Target, an ESAT-6-like protein from Catenulispora: MGNPDFMNIQYATIADFVTELSAVNTAGRQLIEDLTSTLQSNTELWNGVAKLGYNDVHQKWNGQFDRMSAVLAEVQSHGNQTQELYQQIEAQNIALWGGQ

Starting design, a 79-residue minibinder: MDAADEILDRLEDNEEDAELLEERANAKIDEIEELDPERAAELRNLIAPLVQELIAVIRNLAEDFKPIIDELRRQRRRR

Backbone model:
Amino acid sequence: MGNPDFMNIQYATIADFVTELSAVNTAGRQLIEDLTSTLQSNTELWNGVAKLGYNDVHQKWNGQFDRMSAVLAEVQSHGNQTQELYQQIEAQNIALWGGQ
Amino acid sequence: MDAADEILDRLEDNEEDAELLEERANAKIDEIEELDPERAAELRNLIAPLVQELIAVIRNLAEDFKPIIDELRRQRRRR
Repeated sequence: MGNPDFMNIQYATIADFVTELSAVNTAGRQLIEDLTSTLQSNTELWNGVAKLGYNDVHQKWNGQFDRMSAVLAEVQSHGNQTQELYQQIEAQNIALWGGQ
Repeated sequence: MDAADEILDRLEDNEEDAELLEERANAKIDEIEELDPERAAELRNLIAPLVQELIAVIRNLAEDFKPIIDELRRQRRRR
């Protein structure tokens, strides 16, 4: 299976980037929620953007952020499972050969 | 309206954050490639599509929302 240090580095790198991508995805979603709340706080503003199609655009982007969040969670889950399996195999190999 | 404009400006920062993550991911994968090209290829195949999709989503979001806010601002300033 190659060098155990490279395997651990690869999967830690995946987890780190997925975590950072999730943070950026969440921040983008929060900005749209803030925009919506800002507009809703003023009935004249809200009615104005509603006439311009704001709700349709808002629903489109919430769907896309939801889809991205689900994909990132799935990639994170698969990365964690693979990393745990490789760590278990390496621990078994160390125990078999004397734990050194 | 000023608050909405500030939020739209922060969306541009959010896109830049995603682009910086792309640069960091590519730089790290390039470092790994010098040591283990097969592992670097696996990481690129997994991570690059995710980063590119996130950047596209954020960029398209600015293109869809900003004109709505700009048009509302134009309508409110006319008499």

The site is a long stretch of the target's helical surface. It is largely hydrophobic, with residues such as F17, L21, L31, L35, W61 and M68, and is interspersed with charged residues such as E20, D34, K60 and R67. The binder lays two helices along it. All structures and binding effects described here are computational estimates, and none has been tested experimentally. Each variant is made from and compared with the reference, the best design up to that point, which is initially the starting design. Mutations always refer to the binder.

I68M is likely detrimental to binding relative to the reference. On binder helix 2, I68 rests against target V49, L52, Y54 and V57. Methionine keeps these partners and adds G53, but binder L46, I69 and L72 each lose a contact. The longer, more flexible chain may seat the helix less well than branched isoleucine does.

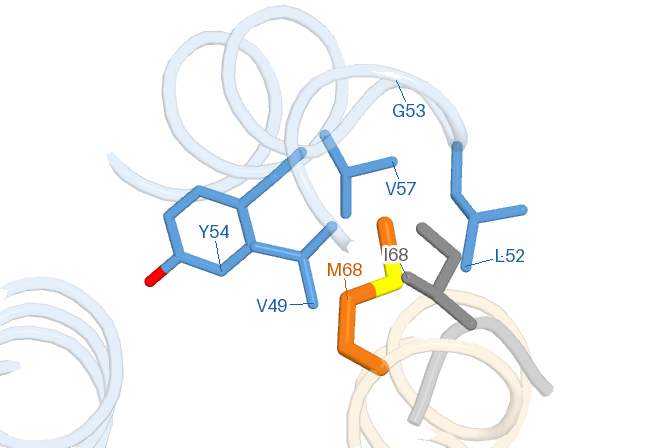
I68M beside target V49, L52, G53, Y54 and V57, with the old side chain in gray, the new one in orange and target residues in blue. In every panel, a dashed line is a polar contact in that particular model; only those that persist from model to model count as bonds in the text.

Modeling suggests that the binder loses affinity with A3E. Near the start of helix 1, alanine and glutamate alike only graze target T38. Binder R10 gains a salt bridge to target D34, while binder I7 loses target L31 and D34, and binder L11 loses target I32. The cost may lie in this looser packing of helix 1.

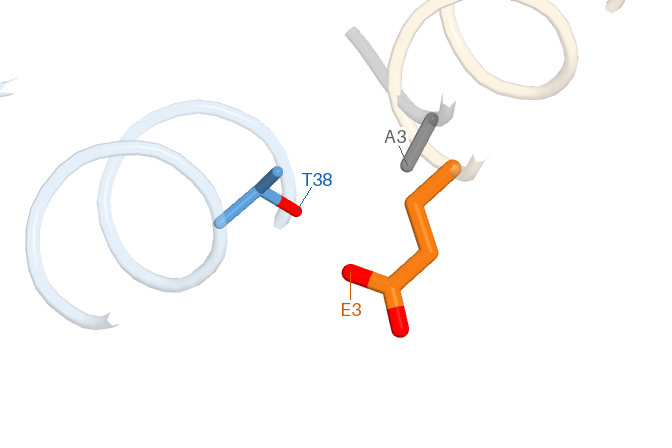
A3E beside target T38.

Predicted affinity is severely compromised by L54A. In the middle of helix 2, L54 fills a space among target L21, V24, N25 and M68, whereas alanine reaches only L21 and M68. The short side chain probably leaves a cavity at the center of the interface, which new peripheral salt bridges to target D16 and D34 do not offset.

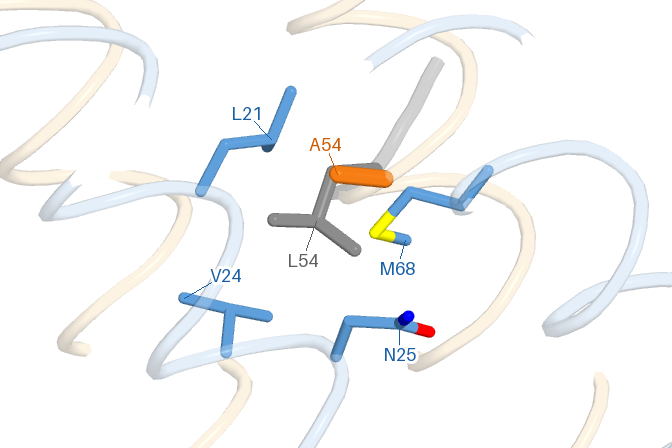
L54A among target L21, V24, N25 and M68.

L54K probably makes a worse binder. Lysine is long enough to retain all of leucine's partners, and it adds a hydrogen bond to target N25. However, it also places a positive charge in mostly nonpolar surroundings, and the hydrogen bond may not repay the cost of removing that charge from water.

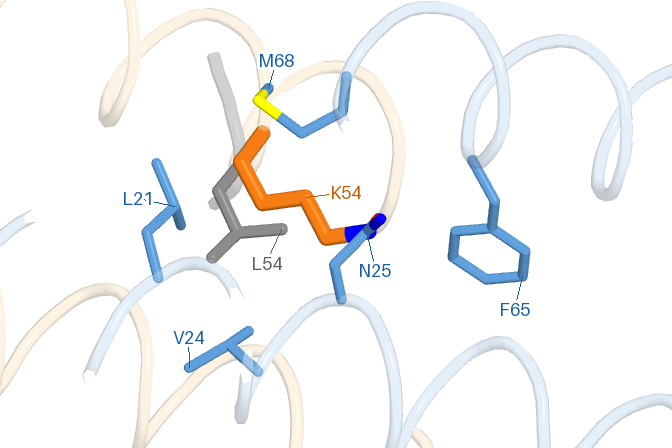
L54K among target L21, V24, N25, F65 and M68.

The interface with I7Y is likely better than that of the reference. On helix 1, I7 contacts target L31, D34 and L35. Tyrosine keeps these, extends to target T38, and forms hydrogen bonds with T38 and the backbone of D34 and L35. Binder R10 also gains a salt bridge to target D34. The ring appears to preserve the nonpolar packing while its hydroxyl anchors this end of the helix. I7Y is carried forward into the new reference.

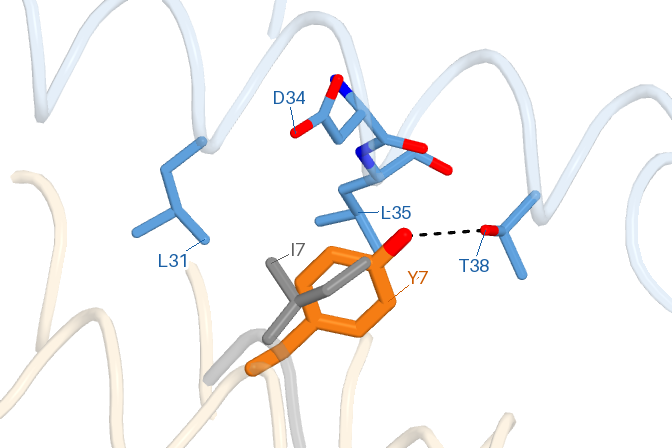
I7Y beside target L31, D34, L35 and T38.

Relative to the reference, R10L seems to strongly disfavor complex formation. One turn along from Y7, binder R10 lies against target L31 and D34 and forms a salt bridge with the latter. The leucine variant yields no reliable bound arrangement, so its contacts cannot be interpreted. Leucine cannot pair with an aspartate, making loss of the salt bridge a plausible cause.

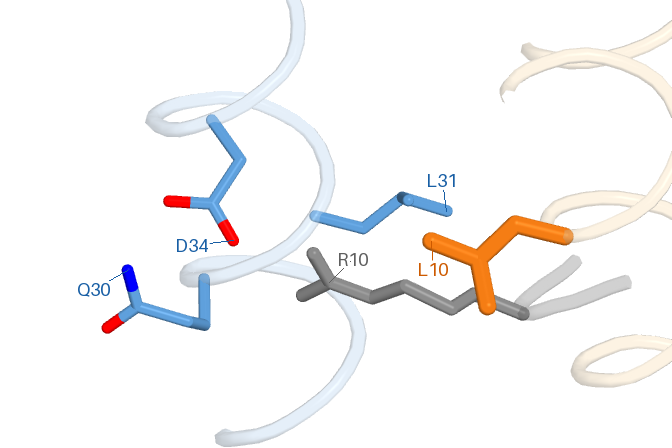
R10L near target Q30, L31 and D34.

L54Q is likely neutral for binding, and the reference keeps leucine. Glutamine maintains the contacts with target L21, V24, N25 and M68, while nearby binder residues trade contacts with target F17. Taken with the alanine and lysine variants, which were made before I7Y, this suggests that the position needs sufficient bulk and tolerates polarity better than a positive charge.

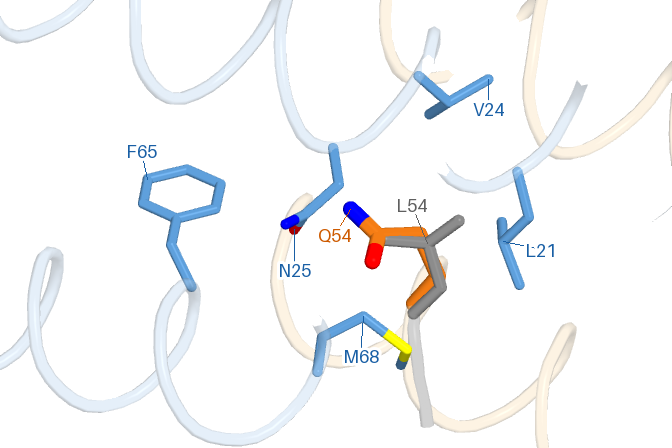
L54Q among target L21, V24, N25, F65 and M68.

In the model, L43K costs the binder affinity. Early in helix 2, both leucine and lysine contact target I14, but the variant loses contacts between binder L46 and target I14 and between binder L50 and target V75. A charged side chain is probably a poorer cover for this hydrophobic patch and may unsettle the leucines that follow it.

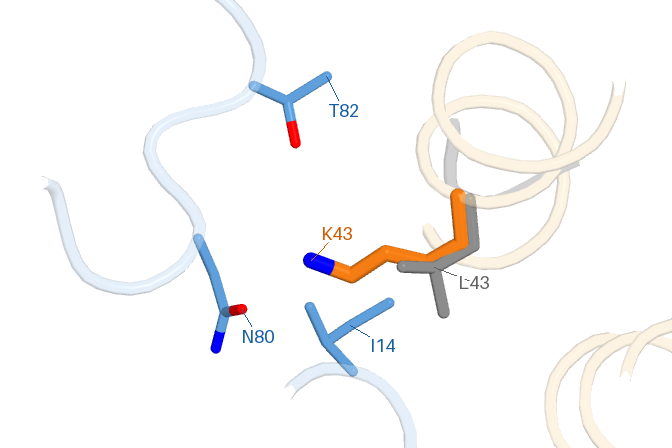
L43K near target I14, N80 and T82, with the old binder superimposed on the new pose.

Affinity is predicted to fall sharply with A18M. On helix 1, A18 makes only marginal contact with target V24, and methionine packs against it directly. Contacts then shift along the interface, with binder K28, L46 and I68 losing target F17, I14 and L39, respectively, as others form. The helices may be too close here to admit a large side chain without displacement.

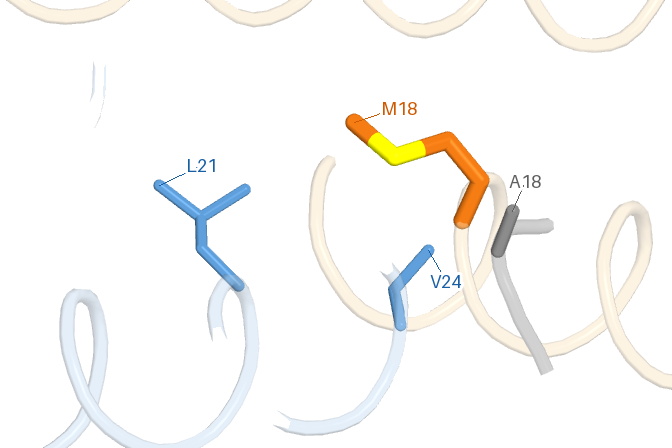
A18M beside target L21 and V24.

E53M probably makes a better binder. On helix 2, E53 forms a salt bridge with target R67 and touches target M68. Methionine gives up the salt bridge, keeps M68 and adds target V71 and L96, while binder A56 gains target W97. The wider nonpolar contact appears to be worth more than the ion pair. E53M joins I7Y in the reference.

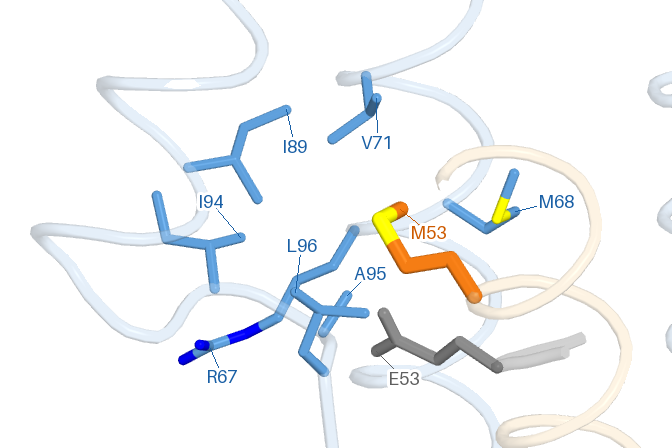
E53M near target R67, M68, V71, I89, I94, A95 and L96.

The interface with L50F is likely much worse than that of the reference. One turn before M53, binder L50 sits against target L21 and V75. Phenylalanine keeps V75 but exchanges L21 for target F17 and V71. Binder L54 loses target N25, and the contacts with target L96 and W97 disappear. Although hydrophobic, the rigid ring may be too bulky for this part of the core.

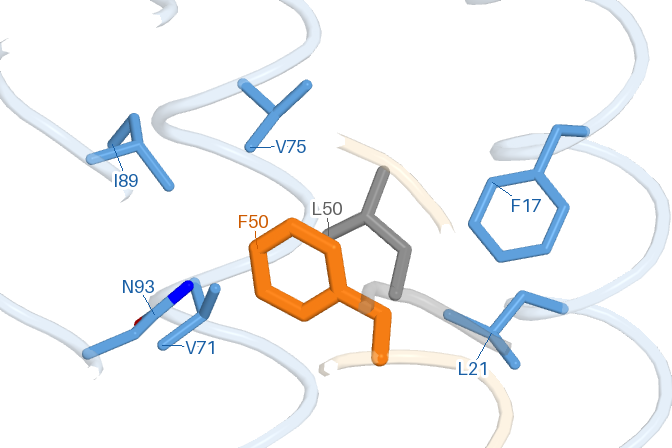
L50F near target F17, L21, V71, V75, I89 and N93.

R39K seems to leave complex formation unaffected and is not retained. At the start of helix 2, R39 forms a hydrogen bond with target Q10, which lysine only brushes. Binder N60 also loses its hydrogen bonds to target K60 and Q64. These polar contacts probably contribute little, perhaps because water can replace them.

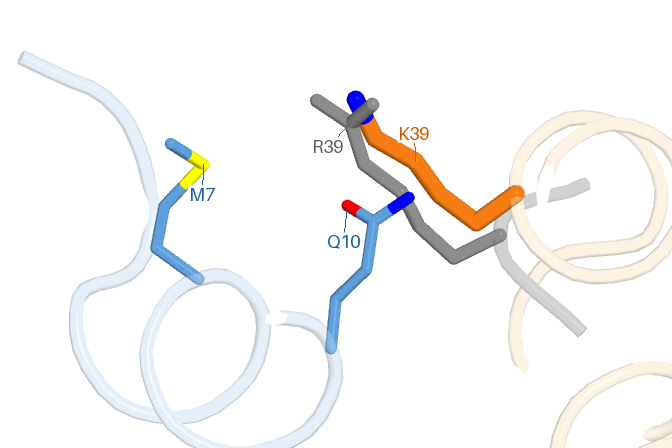
R39K near target M7 and Q10.

R78E is likely neutral for binding, so R78 stays. At the C-terminal end of helix 2, neither arginine nor glutamate makes a persistent contact with the target, which is consistent with the tolerance of a charge reversal.

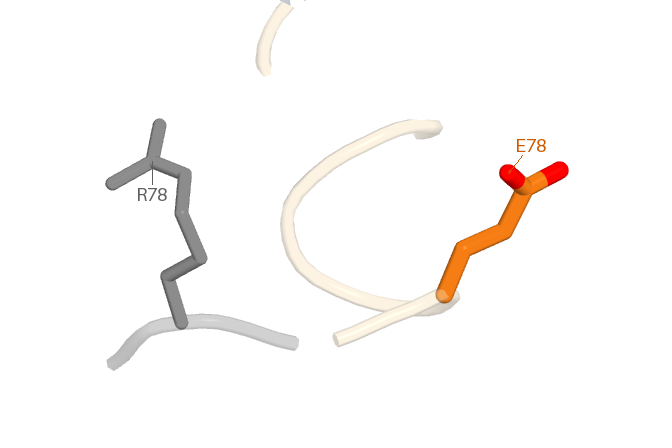
R78E, with the old binder superimposed on the new pose and no target residue close enough to be drawn.

Modeling suggests that the binder retains its affinity with R77A, and the reference is unchanged. Neither residue engages the target consistently at this position near the end of helix 2. Binder M53 loses target L96 without evident cost, so that particular contact appears dispensable.

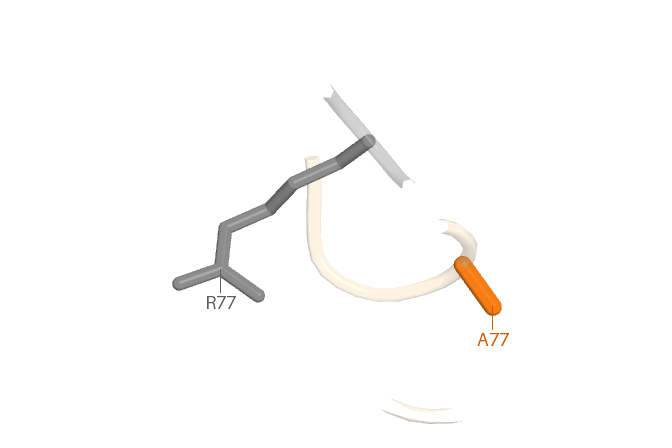
R77A, with the old binder superimposed on the new pose and no target residue close enough to be drawn.

Predicted affinity is greatly reduced by R10Q. Glutamine keeps arginine's contact with target L31 but loses both the packing and the salt bridge with target D34. Since nonpolar leucine and polar glutamine both fare badly, the position probably depends on arginine's positive charge and reach.

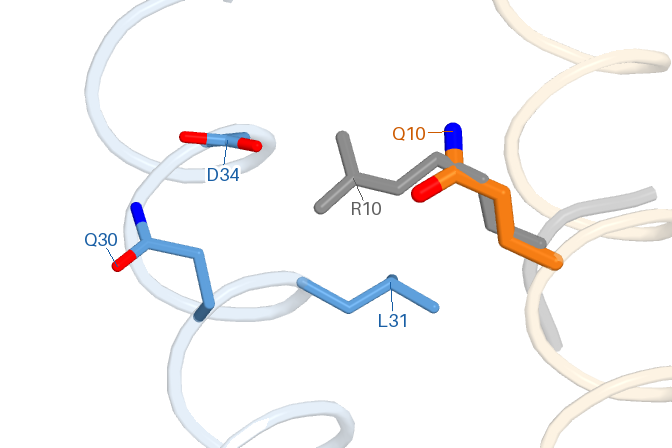
R10Q near target Q30, L31 and D34.

E71D probably makes a much worse binder. Late in helix 2, E71 lies against target G48 and V49, whereas the shorter aspartate touches target L52 instead. Binder F65 gains contacts, but binder Y7 loses its hold on target T38 and its hydrogen bond to the backbone of target D34. With charge conserved, the likely causes are reduced reach and aspartate's lower helix propensity, which may shift the binder enough to weaken the Y7 anchor.

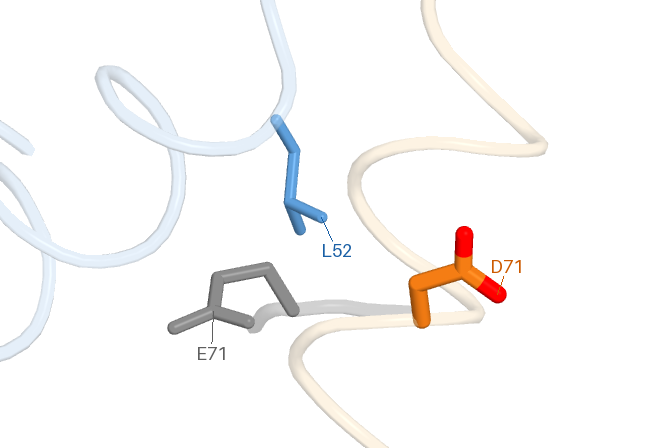
E71D beside target L52, with the old binder superimposed on the new pose.

With N14L, the modeled interface is likely better than that of the reference. On helix 1, N14 forms a hydrogen bond with the backbone of target V24. Leucine forgoes this bond and settles against target A27 and G28, whose small size leaves a shallow surface that a nonpolar side chain can plausibly fill. Binder R78 also gains a salt bridge to target E44, while the contacts with target L96 and W97 are lost. N14L is carried forward with I7Y and E53M.

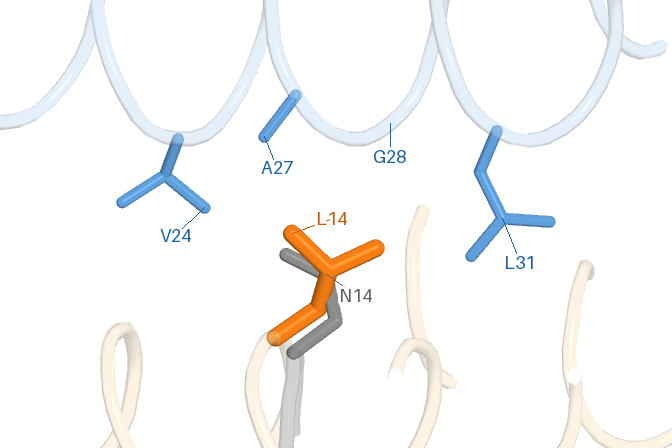
N14L beside target V24, A27, G28 and L31.

Relative to the reference, R76K seems to have no effect on complex formation and is not kept. Neither side chain holds a stable contact with the target from the end of helix 2. The distant hydrogen bond between binder R39 and target Q10 lapses, again without apparent penalty.

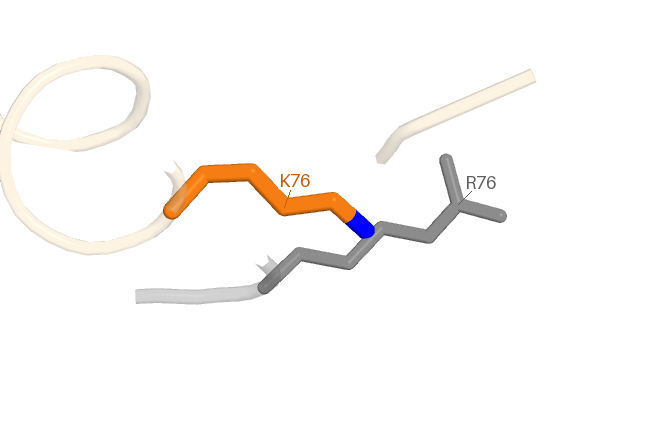
R76K, with no target residue close enough to be drawn.

I32V is likely neutral for binding, so isoleucine remains. Late in helix 1, binder I32 touches target I9. Valine touches target F6 instead, and binder K28 gains target T13. One small hydrophobic contact appears to substitute for another at this edge of the site.

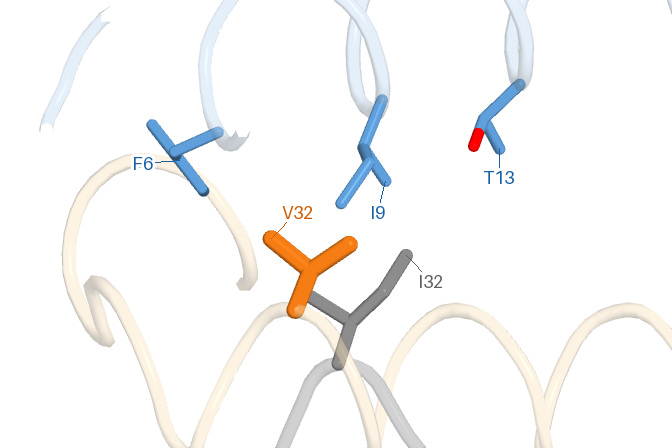
I32V near target F6, I9 and T13.

The best design overall combines I7Y, N14L and E53M. It is predicted to bind much better than the starting design, and its interface is modeled with confidence.

Final design: MDAADEYLDRLEDLEEDAELLEERANAKIDEIEELDPERAAELRNLIAPLVQMLIAVIRNLAEDFKPIIDELRRQRRRR

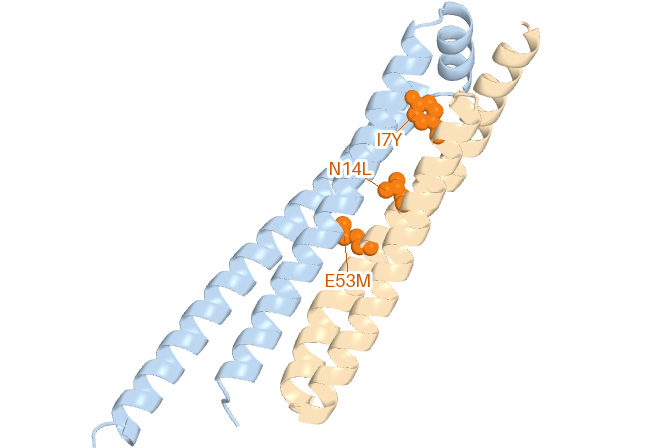
The final complex, with the target in pale blue, the binder in pale orange and the side chains that differ from the start as orange spheres.

For this target, the predictions favor a continuous, closely fitted hydrophobic interface with a polar anchor on helix 1. The anchor consists of tyrosine at binder position 7, which hydrogen-bonds to target T38 and the neighboring backbone, and arginine at position 10, which pairs with target D34. Leucine at position 14 covers target A27 and G28, and position 18, facing target V24, appears best kept small.

On helix 2, the predictions favor leucine at position 43 against target I14, leucine at 50 against target L21 and V75, and methionine at 53 over target M68 and V71. Position 54 needs a medium-sized, uncharged side chain, either leucine or glutamine. Isoleucine at 68 and glutamate at 71 are preferred near target V49. Binder positions 32, 39 and 76 to 78 tolerate the mutations tried and appear to matter less.

The changes predicted to weaken binding, and so best avoided, are removing the charge at position 10, adding bulk at 18 or 50, shortening the side chain at 54 to alanine or at 71 to aspartate, and placing lysine at 43 or 54, glutamate at 3 or methionine at 68. An added contact is favored only where the rest of the interface can accommodate it.